# Side chains at the interface of a minibinder and a winged helix protein

The target was a winged helix-turn-helix domain-containing protein from Propionibacteriaceae, possibly a single domain of it: MIDVTDEEVAILKRWKKRSDTLVLIRLKAEAILYMSRGVDIRIVADLVDRTGKTVNGWLADWKRERLASVVTGHAGN

The starting design was an 82-residue minibinder: SKQALYVLAEKDKQELKAFVKSLGSKKEKTERLDNQIKAVFKVLIEFLDAAETEKERRDFKKNLPRRVRKLRNFIKREKAAE

Backbone model:
């Protein structure tokens, strides 16, 4: 289970629901919300159609950068 | 309208509740798996509650069957591994 504040939850939900949000951003937001509720990474990976290694990477990025990790993950790292 | 979105949201919540009940008997779900499924269900309800337009609700409903199928397949795989 990871720490996500109520304000962060509201922002993640907003990004997830908007049709103009990039697909990867929506998937990261969804994954973080599942993990904030204690969903096992194996289940999360299935739900977002990614590998466990990828989702673990998103979790690590979240711990370092929080919301920024979700919206900047593809900005040419 | 907001009232039409409320009616659709309530129907979708009832479908999700029926899904949770349909995921099986006690034999198909351990307490751990049941807790996992309930956690996913709560997040899905939060997505439904966050939808403010017909397009947002339609987009959510478009992908709901796939999420349901993935959870059912996960339960089958966990059972097969026992």
């Amino acid at each position: 289970m990871i720490d996500v504040t109520d304000e962060e939850v509201a922002i993640l939900k907003r990004w997830k629901k908007r049709s103009d949000t990039l697909v990867l951003i929506r998937l990261k937001a969804e994954a973080i919300l599942y993990m904030s509720r204690g969903v096992d990474i194996r289940i999360v990976a299935d739900l977002v159609d990614r590998t466990g290694k990828t989702v673990n990477g998103w979790l690590a990025d979240w711990k370092r950068e929080r919301l920024a990790s979700v919206v900047t993950g593809h900005a040419g790292n | 309208s907001k009232q039409a979105l409320y009616v659709l949201a309530e129907k979708d919540k009832q479908e999700l509740k029926a899904f949770v009940k349909s995921l099986g008997s006690k034999k198909e779900k351990t307490e751990r798996l049941d807790n996992q499924i309930k956690a996913v269900f709560k997040v899905l309800i939060e997505f439904l509650d966050a939808a403010e337009t017909e397009k947002e609700r339609r987009d959510f409903k478009k992908n709901l069957p796939r999420r349901v199928r993935k959870l059912r397949n996960f339960i089958k795989r966990e059972k097969a591994a026992e």

The site on the target had a largely nonpolar middle, formed by Leu33, Tyr34, Val39, Ile43 and Leu47. Around it lay basic residues, including Lys13, Lys16, Lys17, Arg37 and Arg42, and the acidic Glu30, Asp40, Asp46 and Asp49. Most were in helices, while Gly38 to Asp40 formed a short loop. The binder met this surface with its second and third helices and the loop between them.

All structures and binding effects described here were predicted by computation, and none was measured experimentally. Each candidate was made by one or two replacements in the parent sequence, meaning the best design up to that point, and was compared with it.

## Around the target's Lys17

The replacement p.Glu52Tyr, in the binder's loop, was predicted to weaken binding greatly. Glu52 had formed a salt bridge with the target's Lys17, whereas the tyrosine found no stable partner. Tyrosine is normally uncharged, so the loss of an acid beside that lysine was the likely cause. The starting design remained the parent sequence.

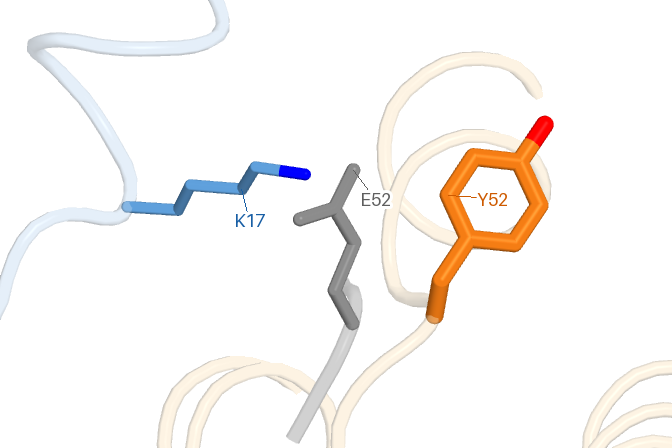
The binder's p.Glu52Tyr is shown with the old side chain in gray, the new one in orange and the target's Lys17 in blue. Here and below, any dashes link polar atoms that lie close in one sampled model; only those that persist from model to model count as bonds in the text.

After p.Lys55Thr and p.Glu56Trp, both in helix 3, the binder was expected to bind far more loosely. Its Lys55 had only grazed the target's Ser19, but Glu56 had lain against the target's Lys17 and paired with its charge. The candidate could not be placed reliably on the target, so its new contacts were unknown. Losing the salt bridge was a plausible cause, although the two replacements were not separated. Neither was kept.

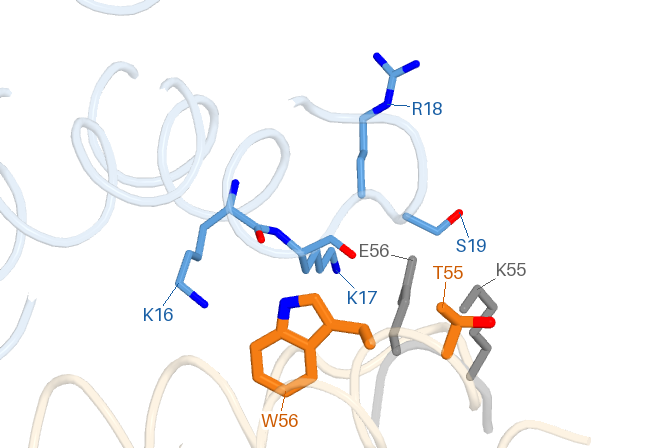
The binder's p.Lys55Thr and p.Glu56Trp are shown with target residues Lys16, Lys17, Arg18 and Ser19.

The next change was p.Phe47Trp in helix 2, and the binder's predicted hold on the target became tighter. Phenylalanine had rested against the target's Lys16, Glu30 and Leu33, while tryptophan settled against Lys16 and Lys17. Elsewhere, the binder's Arg67 took over from its Leu71 in packing against the target's Leu47. A lysine has a long hydrocarbon stem below its charged tip, and the broader indole ring may have covered those stems better. This candidate became the parent sequence.

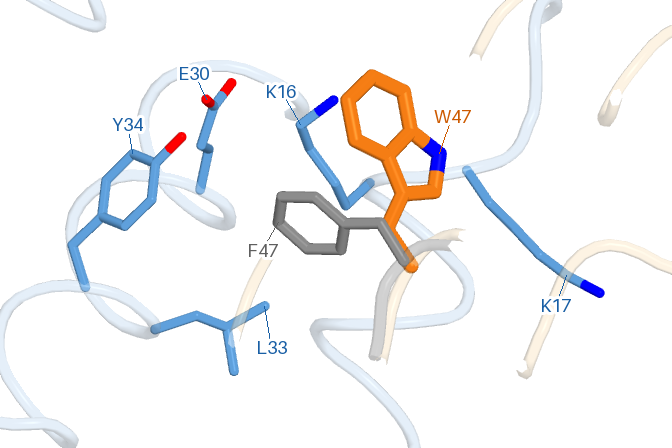
The binder's p.Phe47Trp is shown with target residues Lys16, Lys17, Glu30, Leu33 and Tyr34.

The candidate with p.Ala39Ser in helix 2 and p.Glu56Ile in helix 3 was classed as strongly affinity-reducing in the prediction. In the parent sequence, Ala39 had touched the target's Arg37, and Glu56 had bridged to the target's Lys17. No trustworthy arrangement of the new complex emerged. Isoleucine, like tryptophan before it, removed the acid at position 56, which may explain the similar result, but the serine could have contributed. The pair was discarded.

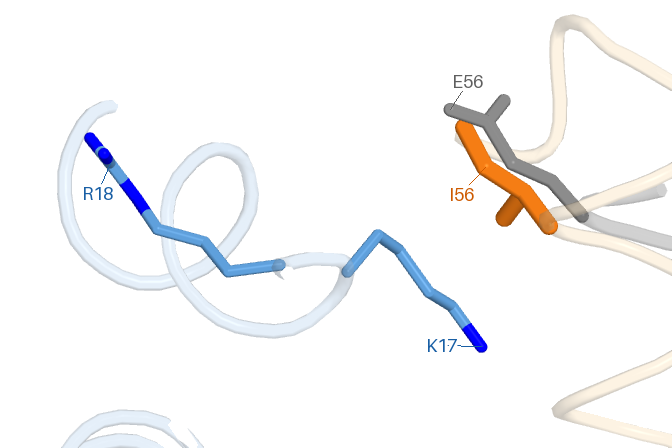
The binder's p.Glu56Ile is shown with target residues Lys17 and Arg18.

## The target's Gly38 loop and its flanking helices

Together, p.Gln36Met in helix 2 and p.Arg67Val in helix 3 sharply weakened predicted binding. The binder's Gln36 had hydrogen-bonded to the backbone of the target's Gly38 and Asp40 while nestling against Val39, Asp40 and Ile43. The binder's Arg67 had paired with the target's Glu30 and touched Leu47, though it sat near the like charge of Lys16. Methionine lacks glutamine's amide and valine cannot form a salt bridge, so either loss could have mattered. The candidate had no dependable binding position and was dropped.

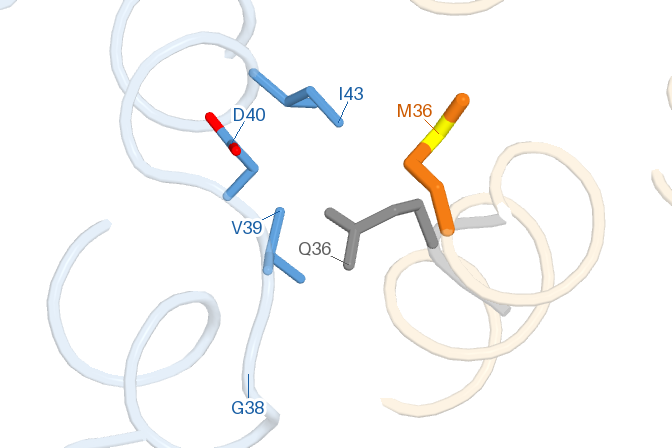
The binder's p.Gln36Met is shown with target residues Gly38, Val39, Asp40 and Ile43.

After p.Phe74Asn in helix 3, the binder was predicted to bind more loosely. The phenyl ring had covered the target's Arg42 and Ile43. Asparagine kept the Ile43 contact and added a hydrogen bond to the target's Asp46, and the binder's Leu71 returned to the target's Leu47. However, Arg42 lost both the ring and its salbridge partner, the binder's Glu78. Leaving that arginine unengaged may have cost more than the new contacts supplied, and the parent sequence stood.

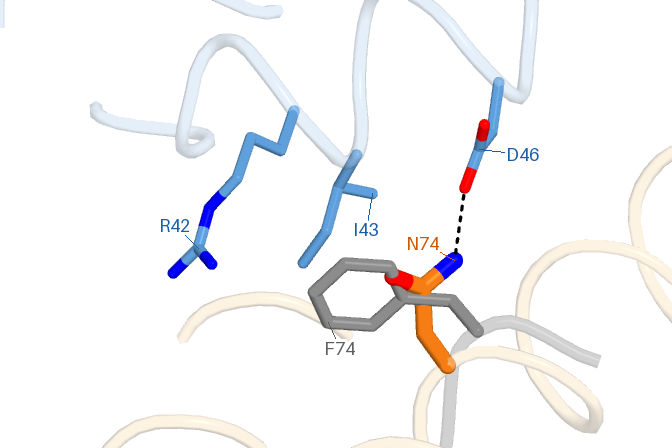
The binder's p.Phe74Asn is shown with target residues Arg42, Ile43 and Asp46.

With p.Ala39Thr in helix 2 and p.Glu52Phe in the loop, the modelled hold was far looser. The binder's Ala39 had sat against the target's Arg37, and its Glu52 had paired with the target's Lys17. The new complex was too uncertain to inspect. An aromatic ring in place of Glu52 had already been costly on its own, so the missing charge could account for this result, leaving the threonine's effect unknown. Neither replacement was retained.

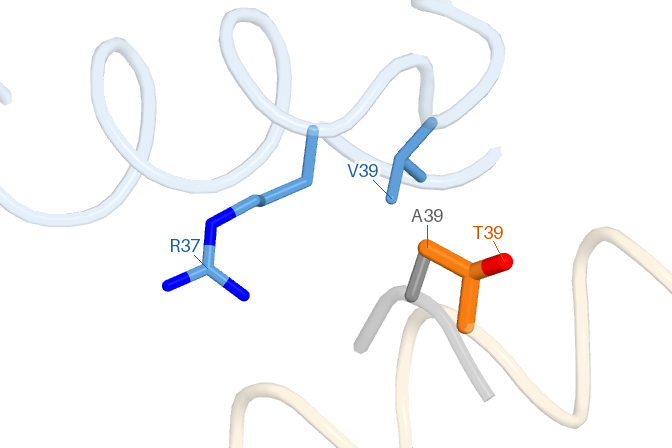
The binder's p.Ala39Thr is shown with target residues Arg37 and Val39.

The candidate combining p.Glu46Leu in helix 2 with p.Asp59Pro in helix 3 was computed to be roughly affinity-neutral. The binder's position 46 exchanged a salt bridge with the target's Arg37 for packing against the target's Lys13. The binder's Asp59 had merely brushed the target's Ser19, and proline made no lasting contact. Proline usually disturbs a helix, but an even result for a pair does not show that each replacement is harmless. The parent sequence was unchanged.

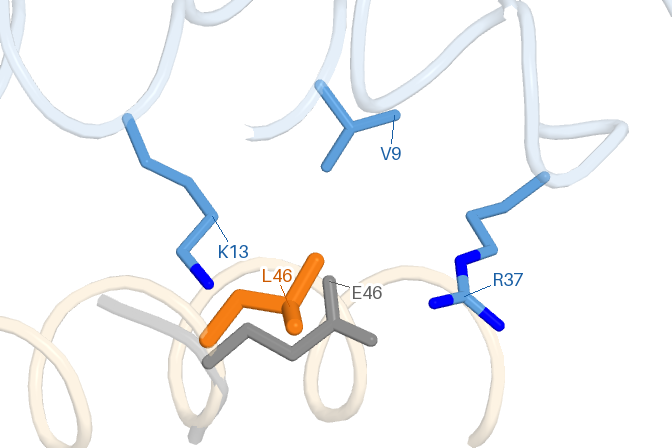
The binder's p.Glu46Leu is shown with target residues Val9, Lys13 and Arg37.

In helix 3, p.Phe74Tyr with p.Arg77Tyr weakened modelled binding. The binder's Tyr74 still lay on the target's Ile43 but lacked phenylalanine's contact with Arg42. Its Tyr77 found no consistent partner, where arginine had formed a salt bridge with the target's Asp46. Both positions gave up an interaction without adding one, so both may have shared the cost. The candidate was set aside.

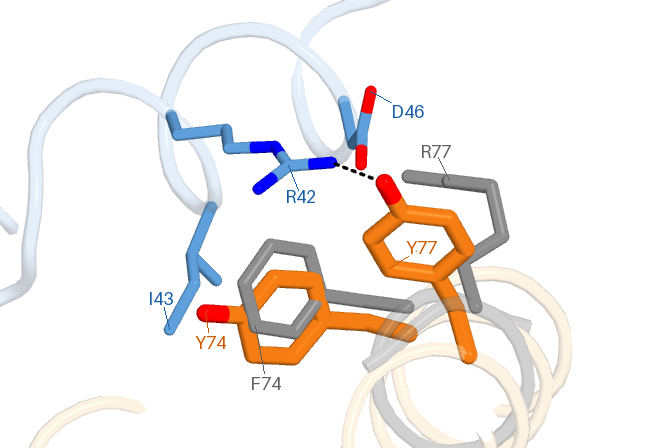
The binder's p.Phe74Tyr and p.Arg77Tyr are shown with target residues Arg42, Ile43 and Asp46.

After p.Glu46Leu alone, the binder was expected to bind much more loosely. Leucine again gave up the bridge to the target's Arg37 and leaned on the target's Lys13. The binder's Ala50 also reached Lys13, and its Arg32 came near the like charge of the target's Arg42. This single replacement suggested that the acid at position 46 was valuable, though the contacts did not explain why the leucine had been tolerated alongside Pro59. The binder kept Glu46.

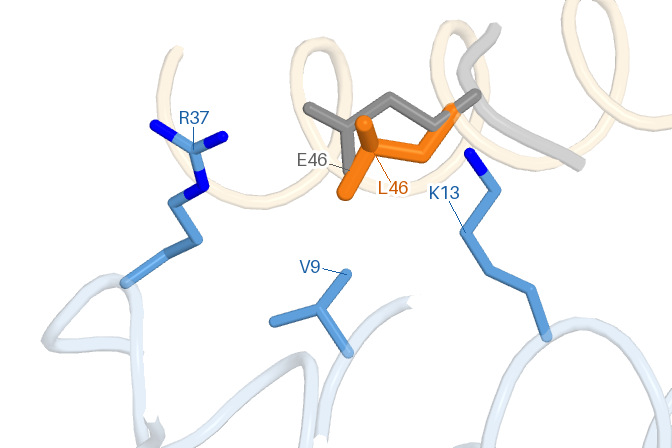
The binder's p.Glu46Leu is drawn beside the target's Val9, Lys13 and Arg37.

## Along the binder's two contact helices

The changes p.Glu56Lys and p.Leu71Met, both in helix 3, made the predicted hold far looser. The binder's Leu71 had been only lightly in touch with the target's Ile43 and Leu47, whereas its Glu56 had been paired with the target's Lys17. Lysine at position 56 could have turned that attraction into repulsion. This remained an inference, since the complex could not be modelled with confidence and methionine was not tested alone. Both were dropped.

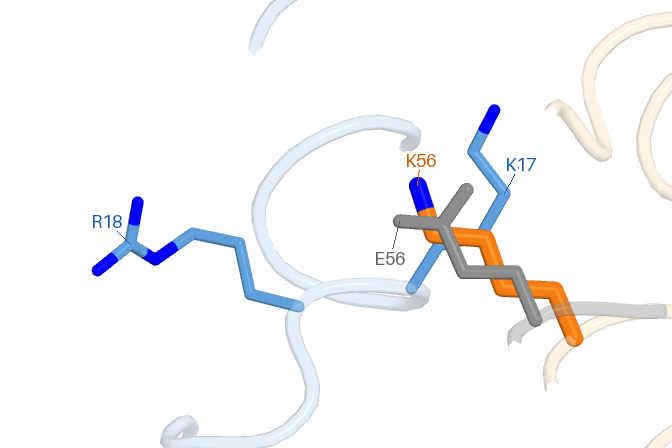
The binder's p.Glu56Lys is shown with target residues Lys17 and Arg18.

The helix 3 candidate p.Arg67Phe with p.Phe74Tyr was predicted to be strongly affinity-reducing. The binder's Arg67 had engaged the target's Glu30 and Leu47, and its Phe74 had rested on the target's Arg42 and Ile43. No reliable placement was found for the candidate, and it was not kept. Both candidates that removed Arg67 fared badly, consistent with a useful bridge to Glu30, but each carried a second replacement.

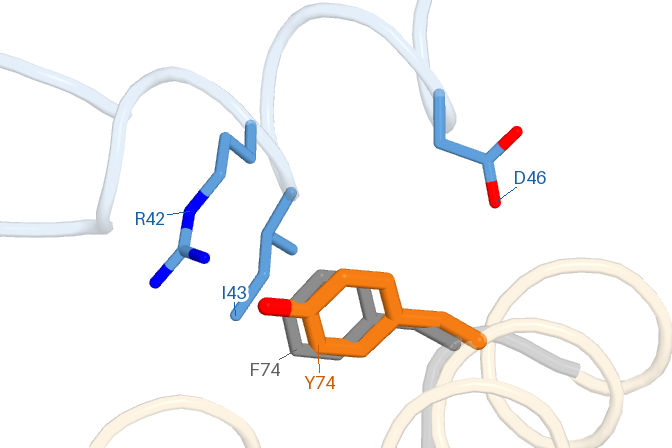
The binder's p.Phe74Tyr is shown with target residues Arg42, Ile43 and Asp46.

In helix 2, p.Ala39Leu with p.Glu46Trp greatly weakened computed binding. The binder's Leu39 touched the target's Gly38 instead of Arg37, and its Trp46 spread over the target's Val9, Lys13 and Leu33 instead of bridging to Arg37. The binder's Lys42 also lost contact with Arg37. New contacts elsewhere, including a salt bridge from the binder's Arg32 to the target's Asp40, did not rescue the candidate. Extra nonpolar packing seemed a poor exchange for the interactions around Arg37, and the parent sequence stayed.

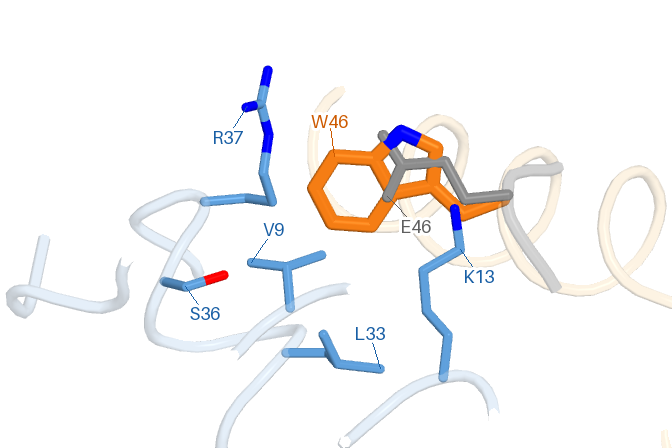
The binder's p.Glu46Trp is shown with target residues Val9, Lys13, Leu33, Ser36 and Arg37.

After p.Ala50Asp in helix 2 and p.Phe74Ser in helix 3, the binder was predicted to bind tighter. Its Asp50 preserved alanine's backbone hydrogen bond to the target's Lys17, added a salt bridge to that lysine and touched the target's Lys13. Its Ser74 left the target's Arg42 and Ile43 to sit against Asp46 and hydrogen-bond with it. Unlike asparagine, serine did not cost the bridge between the binder's Glu78 and the target's Arg42.

The rest of the interface shifted too. The binder's Trp47 reached the target's Glu30, and its Arg32 paired with the target's Asp40 while approaching Arg42. The binder's Ala39, Val43 and Arg66 lost their respective contacts with the target's Arg37, Leu33 and Asp49. The new polar interactions may have outweighed these losses, but neither replacement could be credited alone. Both entered the parent sequence.

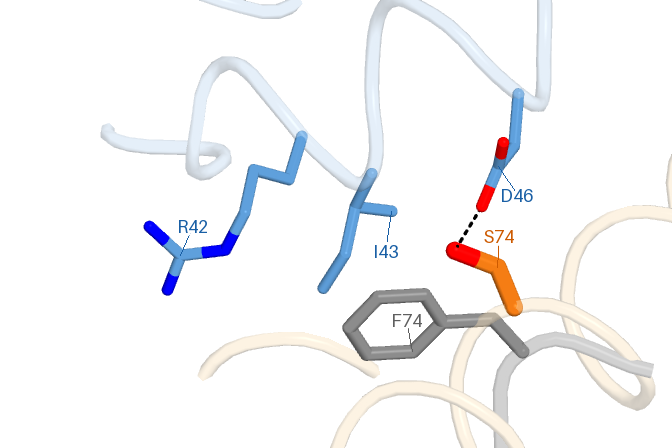
The binder's p.Phe74Ser is shown with target residues Arg42, Ile43 and Asp46.

## The face of the binder's second helix

The change p.Gln36Tyr left the binder's modelled hold far looser. Glutamine had fitted against the target's loop and Ile43, with hydrogen bonds to the backbone of Gly38 and Asp40. With tyrosine, no convincing bound arrangement was found. A bulky, rigid ring probably could neither fit that space nor reproduce the amide's bonds. As a single replacement, it pointed directly to the importance of Gln36, which was retained.

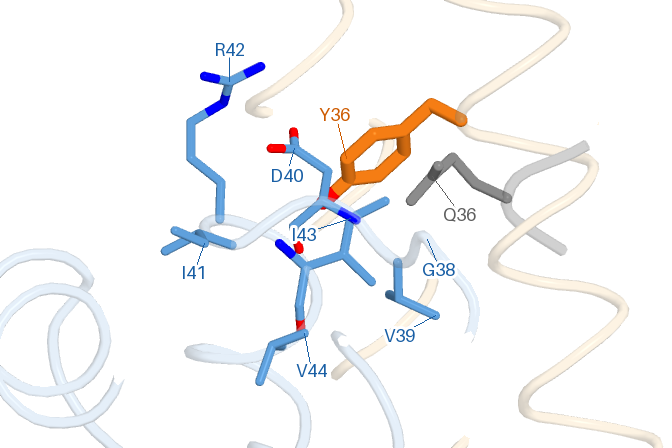
The binder's p.Gln36Tyr is laid onto the earlier design's pose, with target residues Gly38 through Val44.

The candidate carrying p.Glu46Leu and the reversion p.Trp47Phe was classed as affinity-reducing in the prediction. Leucine once more traded the target's Arg37 for Lys13. In this parent sequence, Trp47 had covered the target's Lys16, Glu30, Leu33 and Tyr34, and phenylalanine kept all but Tyr34. The binder's Ala39, Val43 and Ser74 gained packing, evidently too little to compensate. The result agreed with the earlier single replacements at positions 46 and 47, and the pair was rejected.

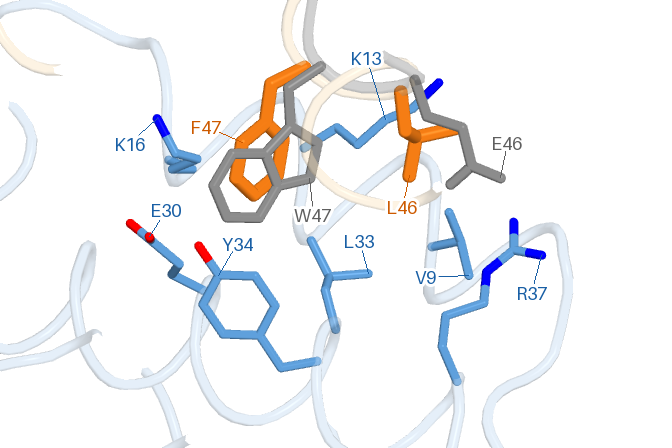
The binder's p.Glu46Leu and p.Trp47Phe are shown with target residues including Lys13, Lys16, Glu30, Leu33, Tyr34 and Arg37.

Together, p.Arg32Val in helix 2 and p.Arg57Gln in helix 3 strengthened predicted binding. The binder's Arg32 had bridged to the target's Asp40 but also sat near the target's positive Arg42, and valine engaged neither. Position 57 had no persistent target contact before or after, and the binder's Glu78 stopped touching the target's Ile43. Removing positive charge may have eased repulsion from a site rich in lysine and arginine, although no new contact explained the gain and the replacements were not separated. Both were carried forward.

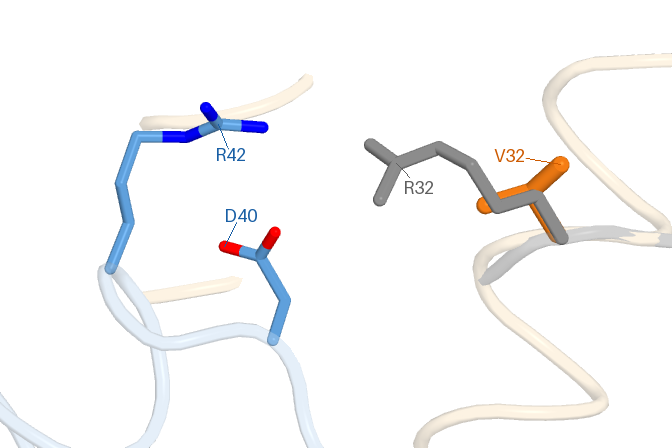
The binder's p.Arg32Val is shown with target residues Asp40 and Arg42.

After p.Val40Ile and p.Lys42Glu, both in helix 2, the binder was expected to bind far more loosely. Its Ile40 kept valine's contacts with the target's Val39 and Leu47 and added Tyr34. Its Lys42 had lain against the target's Arg37 despite their like charges, whereas glutamate scarcely reached it. The binder's Glu46 and Asp50 both gained bridges to the target's Lys13, and Asp50 lost its bridge to Lys17. The larger isoleucine may have nudged the helix, but these mixed changes did not clearly explain so large a loss. The pair was not kept.

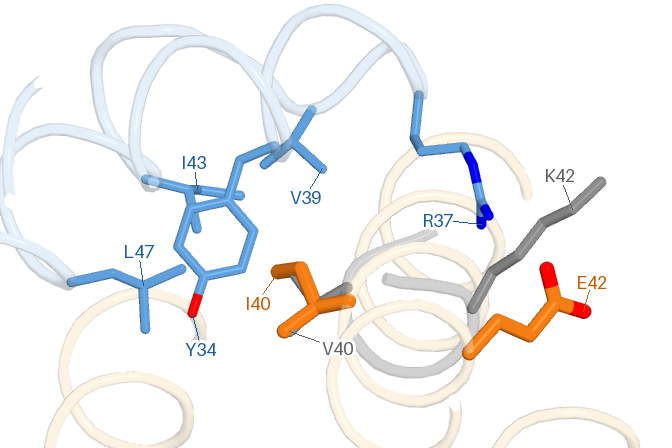
The binder's p.Val40Ile and p.Lys42Glu are shown with target residues Tyr34, Arg37, Val39, Ile43 and Leu47.

## The interface as a whole

The best design carried p.Arg32Val, p.Phe47Trp, p.Ala50Asp, p.Arg57Gln and p.Phe74Ser. It was predicted to bind far better than the starting design, and its interface was modelled with confidence.

Its sequence was: SKQALYVLAEKDKQELKAFVKSLGSKKEKTEVLDNQIKAVFKVLIEWLDDAETEKEQRDFKKNLPRRVRKLRNSIKREKAAE

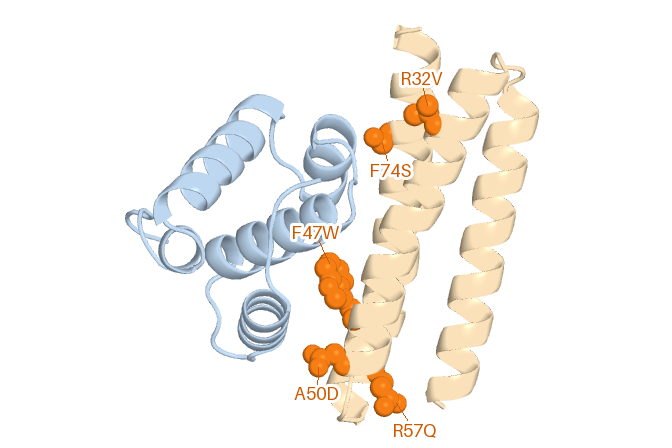
The whole final complex is shown with the target in pale blue, the binder in pale orange and the side chains that differ from the start as orange spheres.

The predictions favored a binder that surrounded the target's Lys17 with acids, at positions 50, 52 and 56, and offered another at position 46 to the target's Arg37. They favored glutamine at position 36 for the backbone of the target's loop, and tryptophan at position 47 for the surface formed by the target's Lys13, Lys16, Glu30, Leu33 and Tyr34. Compact valines at binder positions 40 and 43 covered the nonpolar middle.

On helix 3, the binder's Arg67, Lys70, Arg77 and Glu78 met opposite charges on the target's Glu30, Asp49, Asp46 and Arg42, respectively, although none was tested alone. A small hydrogen-bonding serine at position 74 and uncharged residues at positions 32 and 57 were favored as parts of paired replacements.

The predictions generally went against exchanging the binder's salt bridges for aromatic or aliphatic side chains, putting a positive charge opposite the target's Lys17, or replacing the amide at position 36. Added packing seldom made up for the loss of a well-placed polar partner.